Minibinder variants against a glutaredoxin domain-containing protein

The target is a glutaredoxin domain-containing protein from the Terrabacteria group.

Target sequence: MRKKWPEIIMYSRPLCSDCIRSKNFLENNHIPFKEINILENPSAKKDMKKINNGRESVPTIIINNNTVVIEPTNYELMAGITKELKITEQNN

Starting binder: QLSLEDQAAIAITEMFKKIKKYVEDGKLSEAVKQELRDEHKRELRAAYERLKAKNDSPALRREFEEVLEVESYFLDRFLERGAEEQEERERRRQ

Backbone model:
């Protein structure tokens, strides 16, 4: 089974149009991800802020615990995922 | 007016819907996979040519080359997963 998507974690909050856009892209294309609501999880908010250099920008999406995309367009999200796909293929 | 990148993200999602339909119908053959790759490339080139006609630049050409690569990785991933799902559906029916 060498055809998995990279691990995707999306930090989000309610009433966030950019979060909805990224969520819809991943869901519509059946790309698995974990969504973490920063309003309900203060420790996750701290973790996101470390990733964002202290900012609270959402969505913040981390891929394979390595590539970070912040408030991405759908294409920018695709490019981030592709970067991790290429790394995985090169290391196999 | 949508950028090439925005059009590419829409196009890959539409391609996923086509792949899902082929999988549901049990028709995702190697020939169909290749036609879907060729169709996707034609669609991306058509989008690029429309933008180029309005404002050609070396930056747009570099963007197109990058878009082709990113889209190829995504489409190949979708086709691989689609083929696996089609095989799984066949096993469950037996």
């Amino acid at each position: 089974m060498r055809k998995k998507w990279p691990e995707i974690i999306m930090y989000s909050r309610p009433l966030c149009s950019d979060c909805i856009r990224s969520k819809n892209f991943l869901e519509n294309n059946h790309i698995p991800f974990k969504e973490i609501n920063i309003l309900e999880n203060p420790s996750a908010k701290k973790d996101m802020k470390k990733i964002n250099n202290g900012r609270e920008s959402v969505p913040t999406i981390i891929i394979n615990n390595n590539t970070v995309v912040i408030e991405p367009t759908n294409y920018e999200l695709m490019a981030g995922i592709t970067k991790e796909l290429k790394i995985t293929e090169q290391n196999n | 007016q949508l950028s090439l990148e925005d059009q590419a993200a829409i196009a890959i999602t539409e391609m996923f819907k086509k792949i899902k339909k082929y999988v549901e119908d049990g028709k995702l053959s190697e020939a169909v996979k290749q036609e879907l790759r060729d169709e996707h490339k034609r669609e991306l080139r058509a989008a690029y040519e429309r933008l180029k006609a309005k404002n050609d630049s070396p930056a747009l050409r570099r963007e197109f080359e990058e878009v082709l690569e990113v889209e190829s990785y995504f489409l190949d991933r979708f086709l691989e997963r689609g083929a696996e799902e089609q095989e799984e559906r066949e096993r469950r029916r037996q």

All structures and binding outcomes here are computed from models of the complex, not measured.

Round 1 applies L44→V/Y73→T to the starting design, the first template. The variant is predicted to bind far more weakly. Binder Y73, on helix 3, lies against target T82, K86 and E89, while L44, on helix 2, has no steady target contact. Threonine probably cannot cover the same surface as the ring, but the variant cannot be placed reliably and neither mutation is tested alone. Both are dropped.

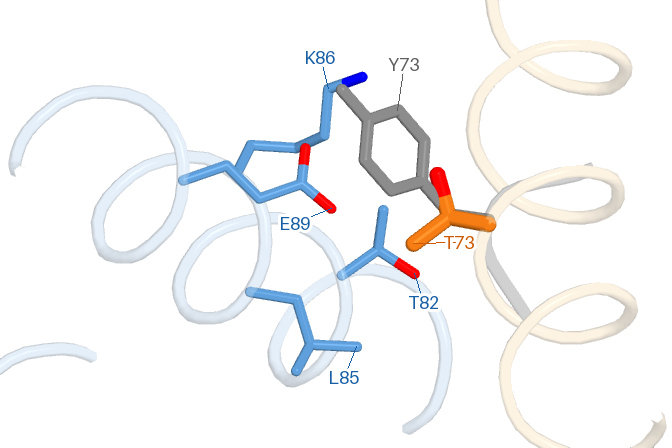
Y73→T beside target T82, L85, K86 and E89, with the old side chain gray, the new one orange and target residues blue. These views use one predicted model apiece and draw its polar contacts as dashes; only those that persist from model to model count as bonds in the text.

Round 2 is F78→Y. One would expect this variant to bind about as tightly as the template. Either ring at this helix 3 position rests on target W5 and N29. The new hydroxyl hydrogen-bonds to N29, perhaps only repaying the cost of leaving water. The template stays.

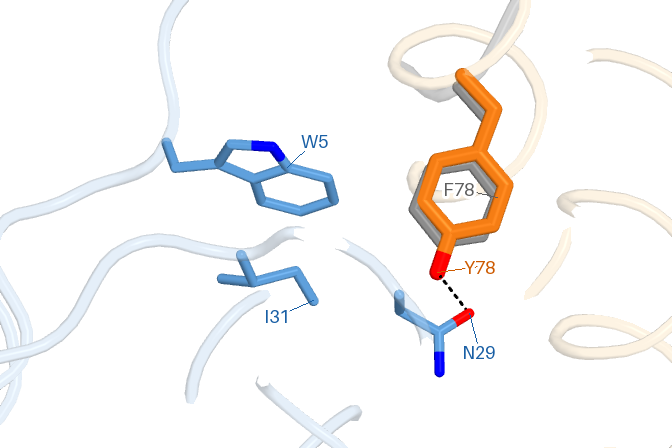
F78→Y with target W5, N29 and I31.

In round 3, R77→D is predicted to reduce affinity sharply relative to the template. Binder R77, on helix 3, leans on target W5, and with aspartate the model finds no dependable arrangement. A short, charged side chain is probably a poor partner for the indole ring. R77 is kept.

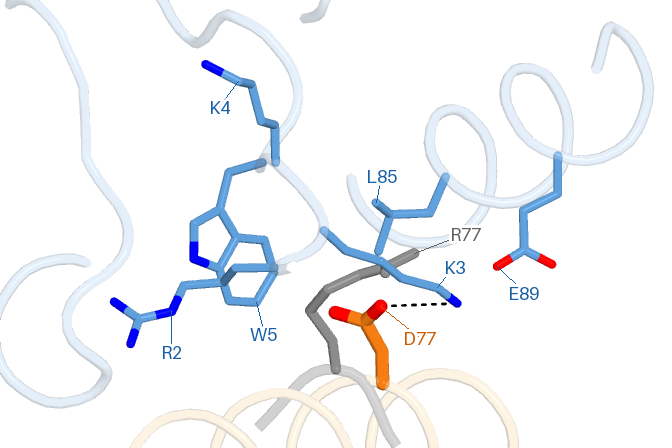
R77→D with target R2, K3, K4, W5, L85 and E89.

Bearing T13→L/V70→F in round 4, the binder is expected to bind much less strongly. In the template, T13 on helix 1 hydrogen-bonds to target N29, and V70 on helix 3 nestles among target Y75, M78, A79 and T82. Leucine cannot make that bond and phenylalanine may crowd the site, but the modelled complex is too uncertain to tell which matters. The pair is dropped.

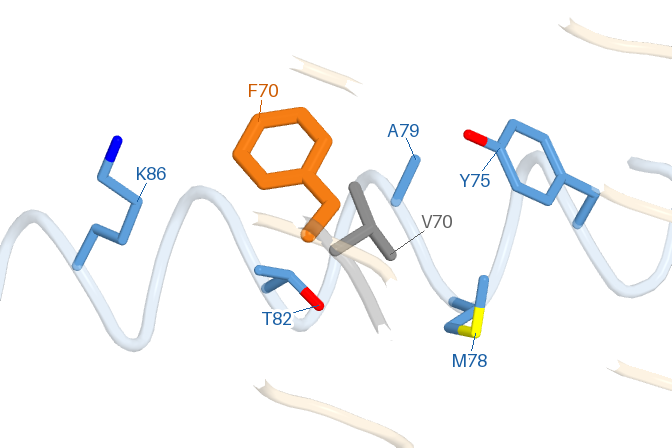
V70→F with target Y75, M78, A79, T82 and K86.

Round 5 sets K21→A against the template: predicted binding is about the same. Neither side chain at this helix 1 position steadily reaches the target, which likely explains the indifference. K21 stays.

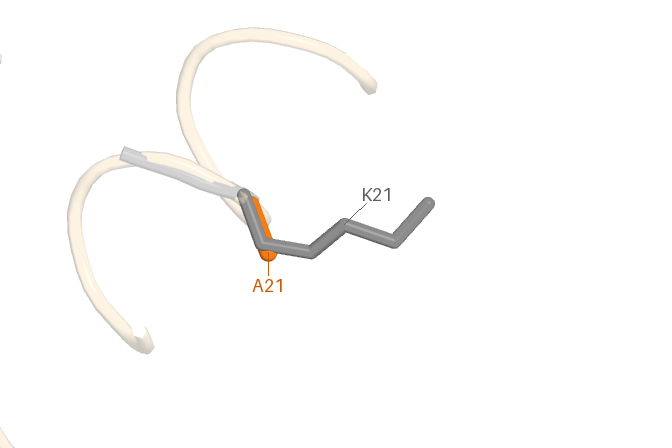
K21→A, with no target residue near enough to draw.

Round 6 is E65→A, which one would expect to bind more tightly than the template. This helix 3 position has no steady target contact before or after. Elsewhere, binder Y73 gains target L85, binder R77 nears the like-charged target K3, and binder F74 loses target I31. These shifts do not clearly explain the gain. The variant becomes the template.

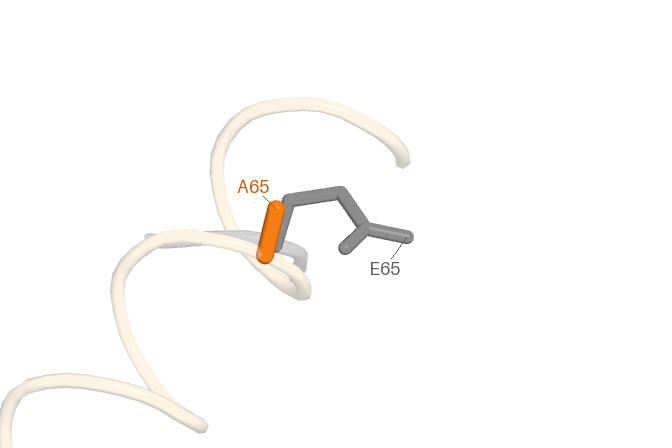
E65→A, with no target residue near enough to draw.

In round 7, F16→A is predicted to enhance affinity over the new template. On helix 1, F16 lies across target N28, N29 and H30, whereas alanine only grazes N29. Binder R81 now hydrogen-bonds to the backbone of target N29 and H30, and binder F74 loses a contact with target F25. The bulky ring may have obstructed this polar patch. A16 is carried forward.

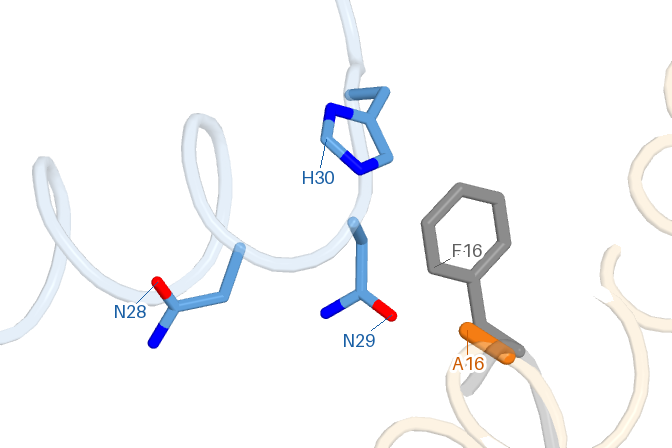
F16→A with target N28, N29 and H30.

With R77→F/F78→M in round 8, the binder is modelled as binding more strongly than the template. Binder R77 touches target K3, W5 and L85, with its positive charge close to that of K3. F77 keeps these partners and adds K4, while binder M78 keeps target W5 but gives up N29. Binder A16, K20 and E71 gain packing with target N29, H30 and M78, respectively, as binder T13, E69 and V70 lose it with target N29, K86 and M78. Swapping a repelled charge for a neutral ring plausibly helps, though the credit belongs to the pair. Both enter the template.

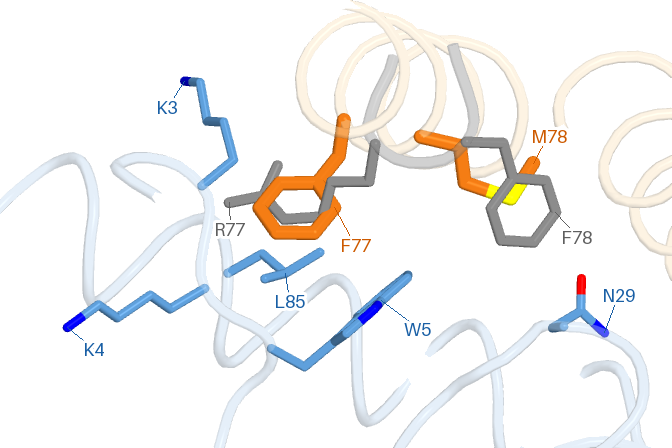
R77→F/F78→M with target K3, K4, W5, N29 and L85.

Round 9 compares F77→Y with the template: the two are predicted to bind about equally. Tyrosine retains target K3, K4, W5 and L85 and hydrogen-bonds to the K4 backbone, while binder E80 forms a salt bridge with K3. The shared ring seems to matter more than these polar additions. F77 stays.

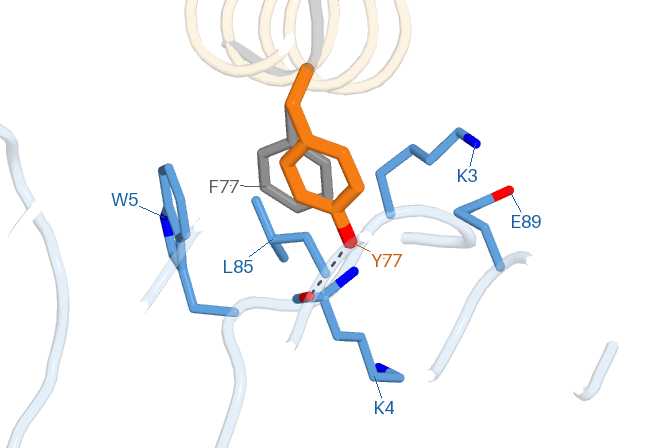
F77→Y with target K3, K4, W5, L85 and E89.

Round 10 is K20→R, and one would expect binding about as tight as the template's. Both long, positive side chains reach from helix 1 to target H30, so little changes. K20 is kept.

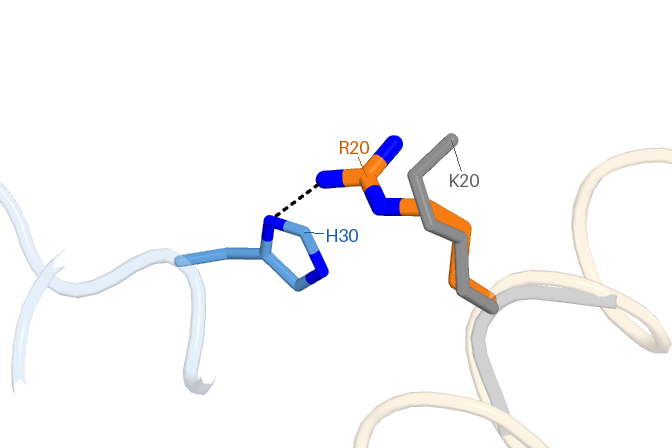
K20→R with target H30.

In round 11, A9→I is predicted to roughly preserve affinity. Binder A9, on helix 1, touches target N74 and Y75, and isoleucine extends to target F25 and M78 as well. However, binder I12 loses those same residues and binder V70 loses Y75, suggesting that packing is merely redistributed. The template is unchanged.

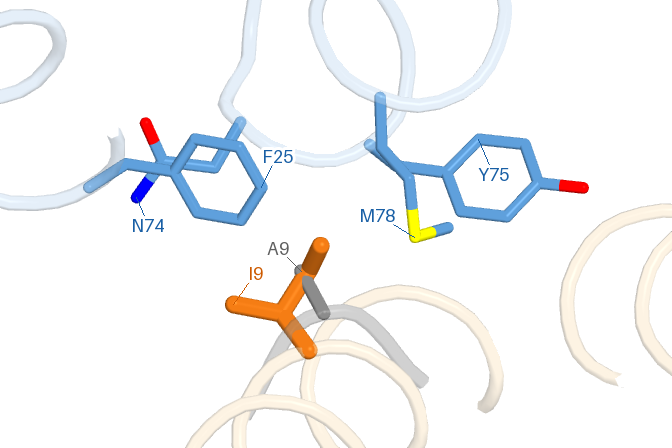
A9→I with target F25, N74, Y75 and M78.

Carrying M78→Q in round 12, the binder is expected to bind with essentially unchanged strength. Glutamine stays against target W5 and adds a hydrogen bond to N29. As with tyrosine here, that bond brings no evident benefit. The binder keeps M78.

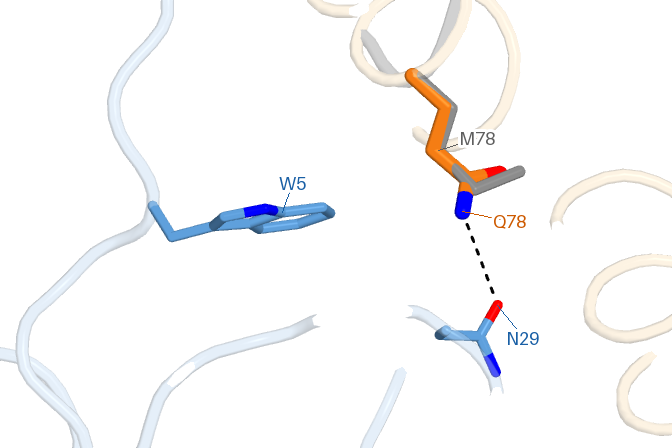
Binder M78→Q with target W5 and N29.

Round 13 sets A16→S/M78→Q against the template: computed binding is about the same. Binder S16 keeps alanine's contact with target N29 and adds a hydrogen bond to it, while Q78 touches only target W5. Binder T13 and F74 pick up target N28 and I31, respectively. A small polar residue appears tolerable at position 16, but neither mutation is kept.

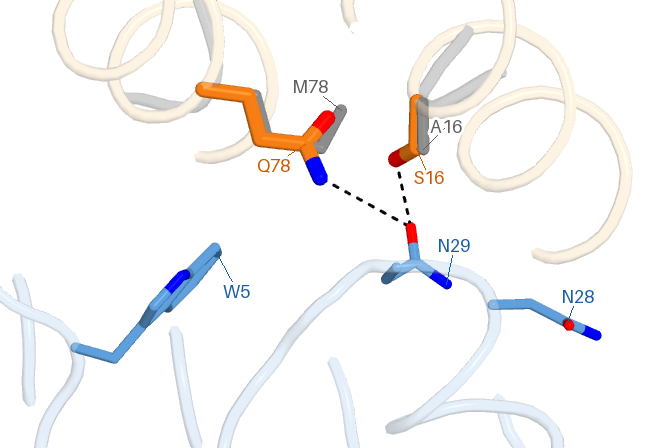
A16→S/M78→Q with target W5, N28 and N29.

Round 14 is F74→Q, which one would expect to bind far more weakly than the template. From helix 3, F74 fits against target W5, M78 and I81, of which glutamine retains only M78. Binder E71 and E84 also lose their packing with target M78 and K3, respectively. A flexible polar amide probably fills this hydrophobic site poorly. F74 stays.

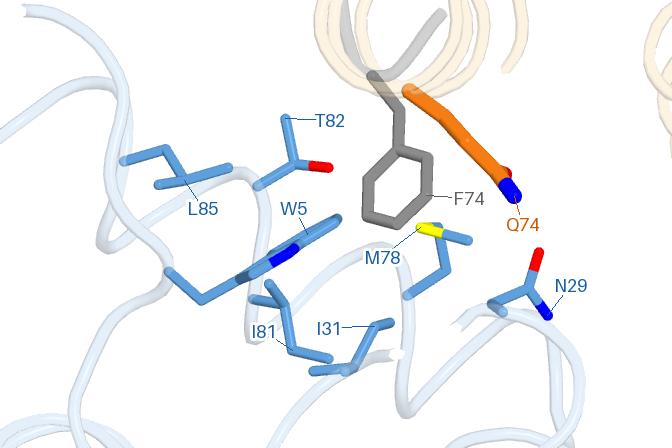
F74→Q with target W5, N29, I31, M78, I81, T82 and L85.

In round 15, E5→K is predicted to leave affinity about where it is. Both side chains rest on target Y75 from helix 1, so the contact likely depends on their carbon chains more than their charge. E5 is retained.

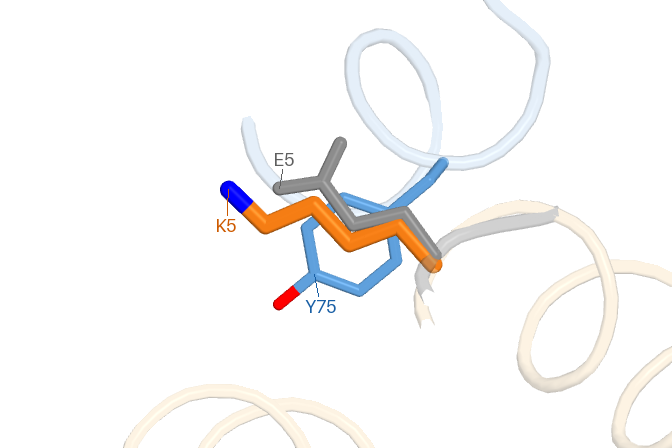
E5→K with target Y75.

Bearing A16→Q/F77→A in round 16, the binder is predicted to bind less strongly than the template. Q16 reaches target H30 and hydrogen-bonds to the N29 backbone, and binder R81 bonds to the backbone of target K4. A77 keeps target W5 but loses K3, K4 and L85, while binder K20, Y73 and E80 part from target H30, L85 and K3, respectively. The missing ring is a plausible cause, though added bulk at position 16 may contribute. Both mutations are dropped.

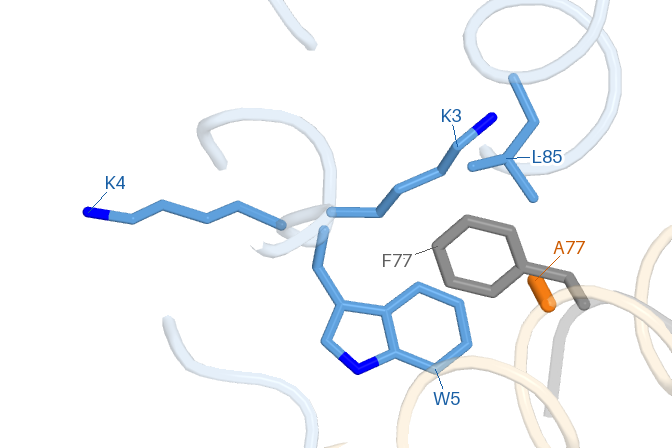
F77→A with target K3, K4, W5 and L85.

Round 17 compares F74→M with the template: modelled binding is about equal. Methionine holds target W5, M78 and I81 and also reaches T82 and L85. Target M78 trades binder I12 for V70, and binder T13 settles against target N28 and N29. A flexible hydrophobic chain apparently substitutes for the ring. The template stays.

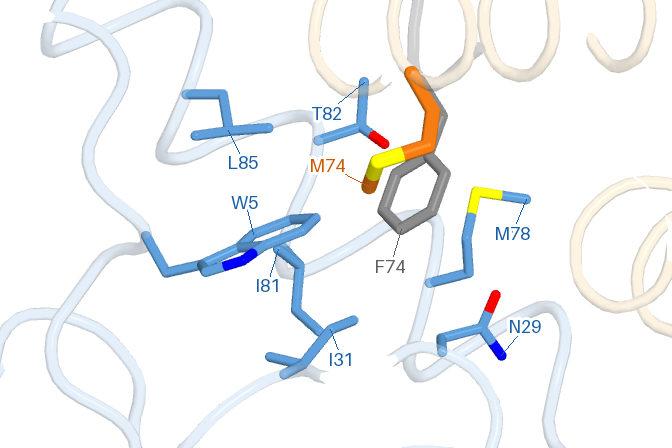
F74→M with target W5, N29, I31, M78, I81, T82 and L85.

Round 18 is F74→H, which one would expect to bind about as tightly as the template. Histidine keeps target W5, M78 and I81 and hydrogen-bonds to T82. The surrounding shifts match those with methionine, except that binder V70 also loses target Y75. A flat ring seems to preserve the packing that glutamine loses, so polarity alone is not the obstacle. F74 is kept.

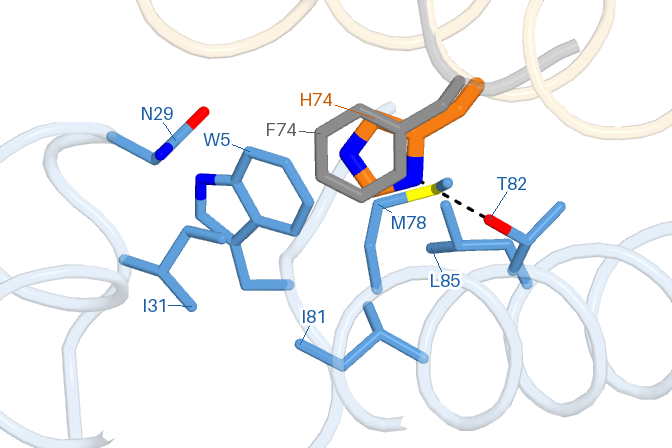
F74→H with target W5, N29, I31, M78, I81, T82 and L85.

The best design is the round 8 template, E65→A/F16→A/R77→F/F78→M. Its interface is modelled with confidence, and it is predicted to bind far better than the start.

Final binder: QLSLEDQAAIAITEMAKKIKKYVEDGKLSEAVKQELRDEHKRELRAAYERLKAKNDSPALRREFAEVLEVESYFLDFMLERGAEEQEERERRRQ

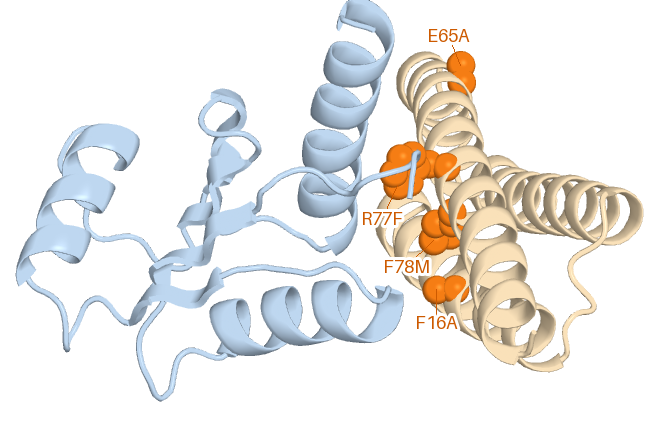
The whole final complex, with the target pale blue, the binder pale orange and side chains that differ from the start as orange spheres.

The predictions favor a binder whose helix 3 covers the largely hydrophobic surface around target W5, M78, I81 and L85. Binder position 74 needs a side chain that fills its site, such as phenylalanine, methionine or histidine. Position 77 does best with a neutral aromatic ring, seen here alongside methionine at 78, where glutamine also serves. Binder V70 and Y73 are worth keeping, though each is changed only as part of a pair. Further along, binder R81 and E84 hydrogen-bond to the target's N-terminal backbone.

On helix 1, the models favor a small residue at 16, with T13 bonding to target N29 and I12 against target F25 and M78. Binder positions 5, 9, 20 and 21 tolerate the mutations tried, and alanine is favored over glutamate at 65 on helix 3 for no clear structural reason. The predictions argue against glutamine at 74, aspartate at 77, phenylalanine at 16, and the pairs L44→V/Y73→T, T13→L/V70→F and A16→Q/F77→A. Adding a hydrogen-bonding side chain is not by itself enough to improve predicted binding.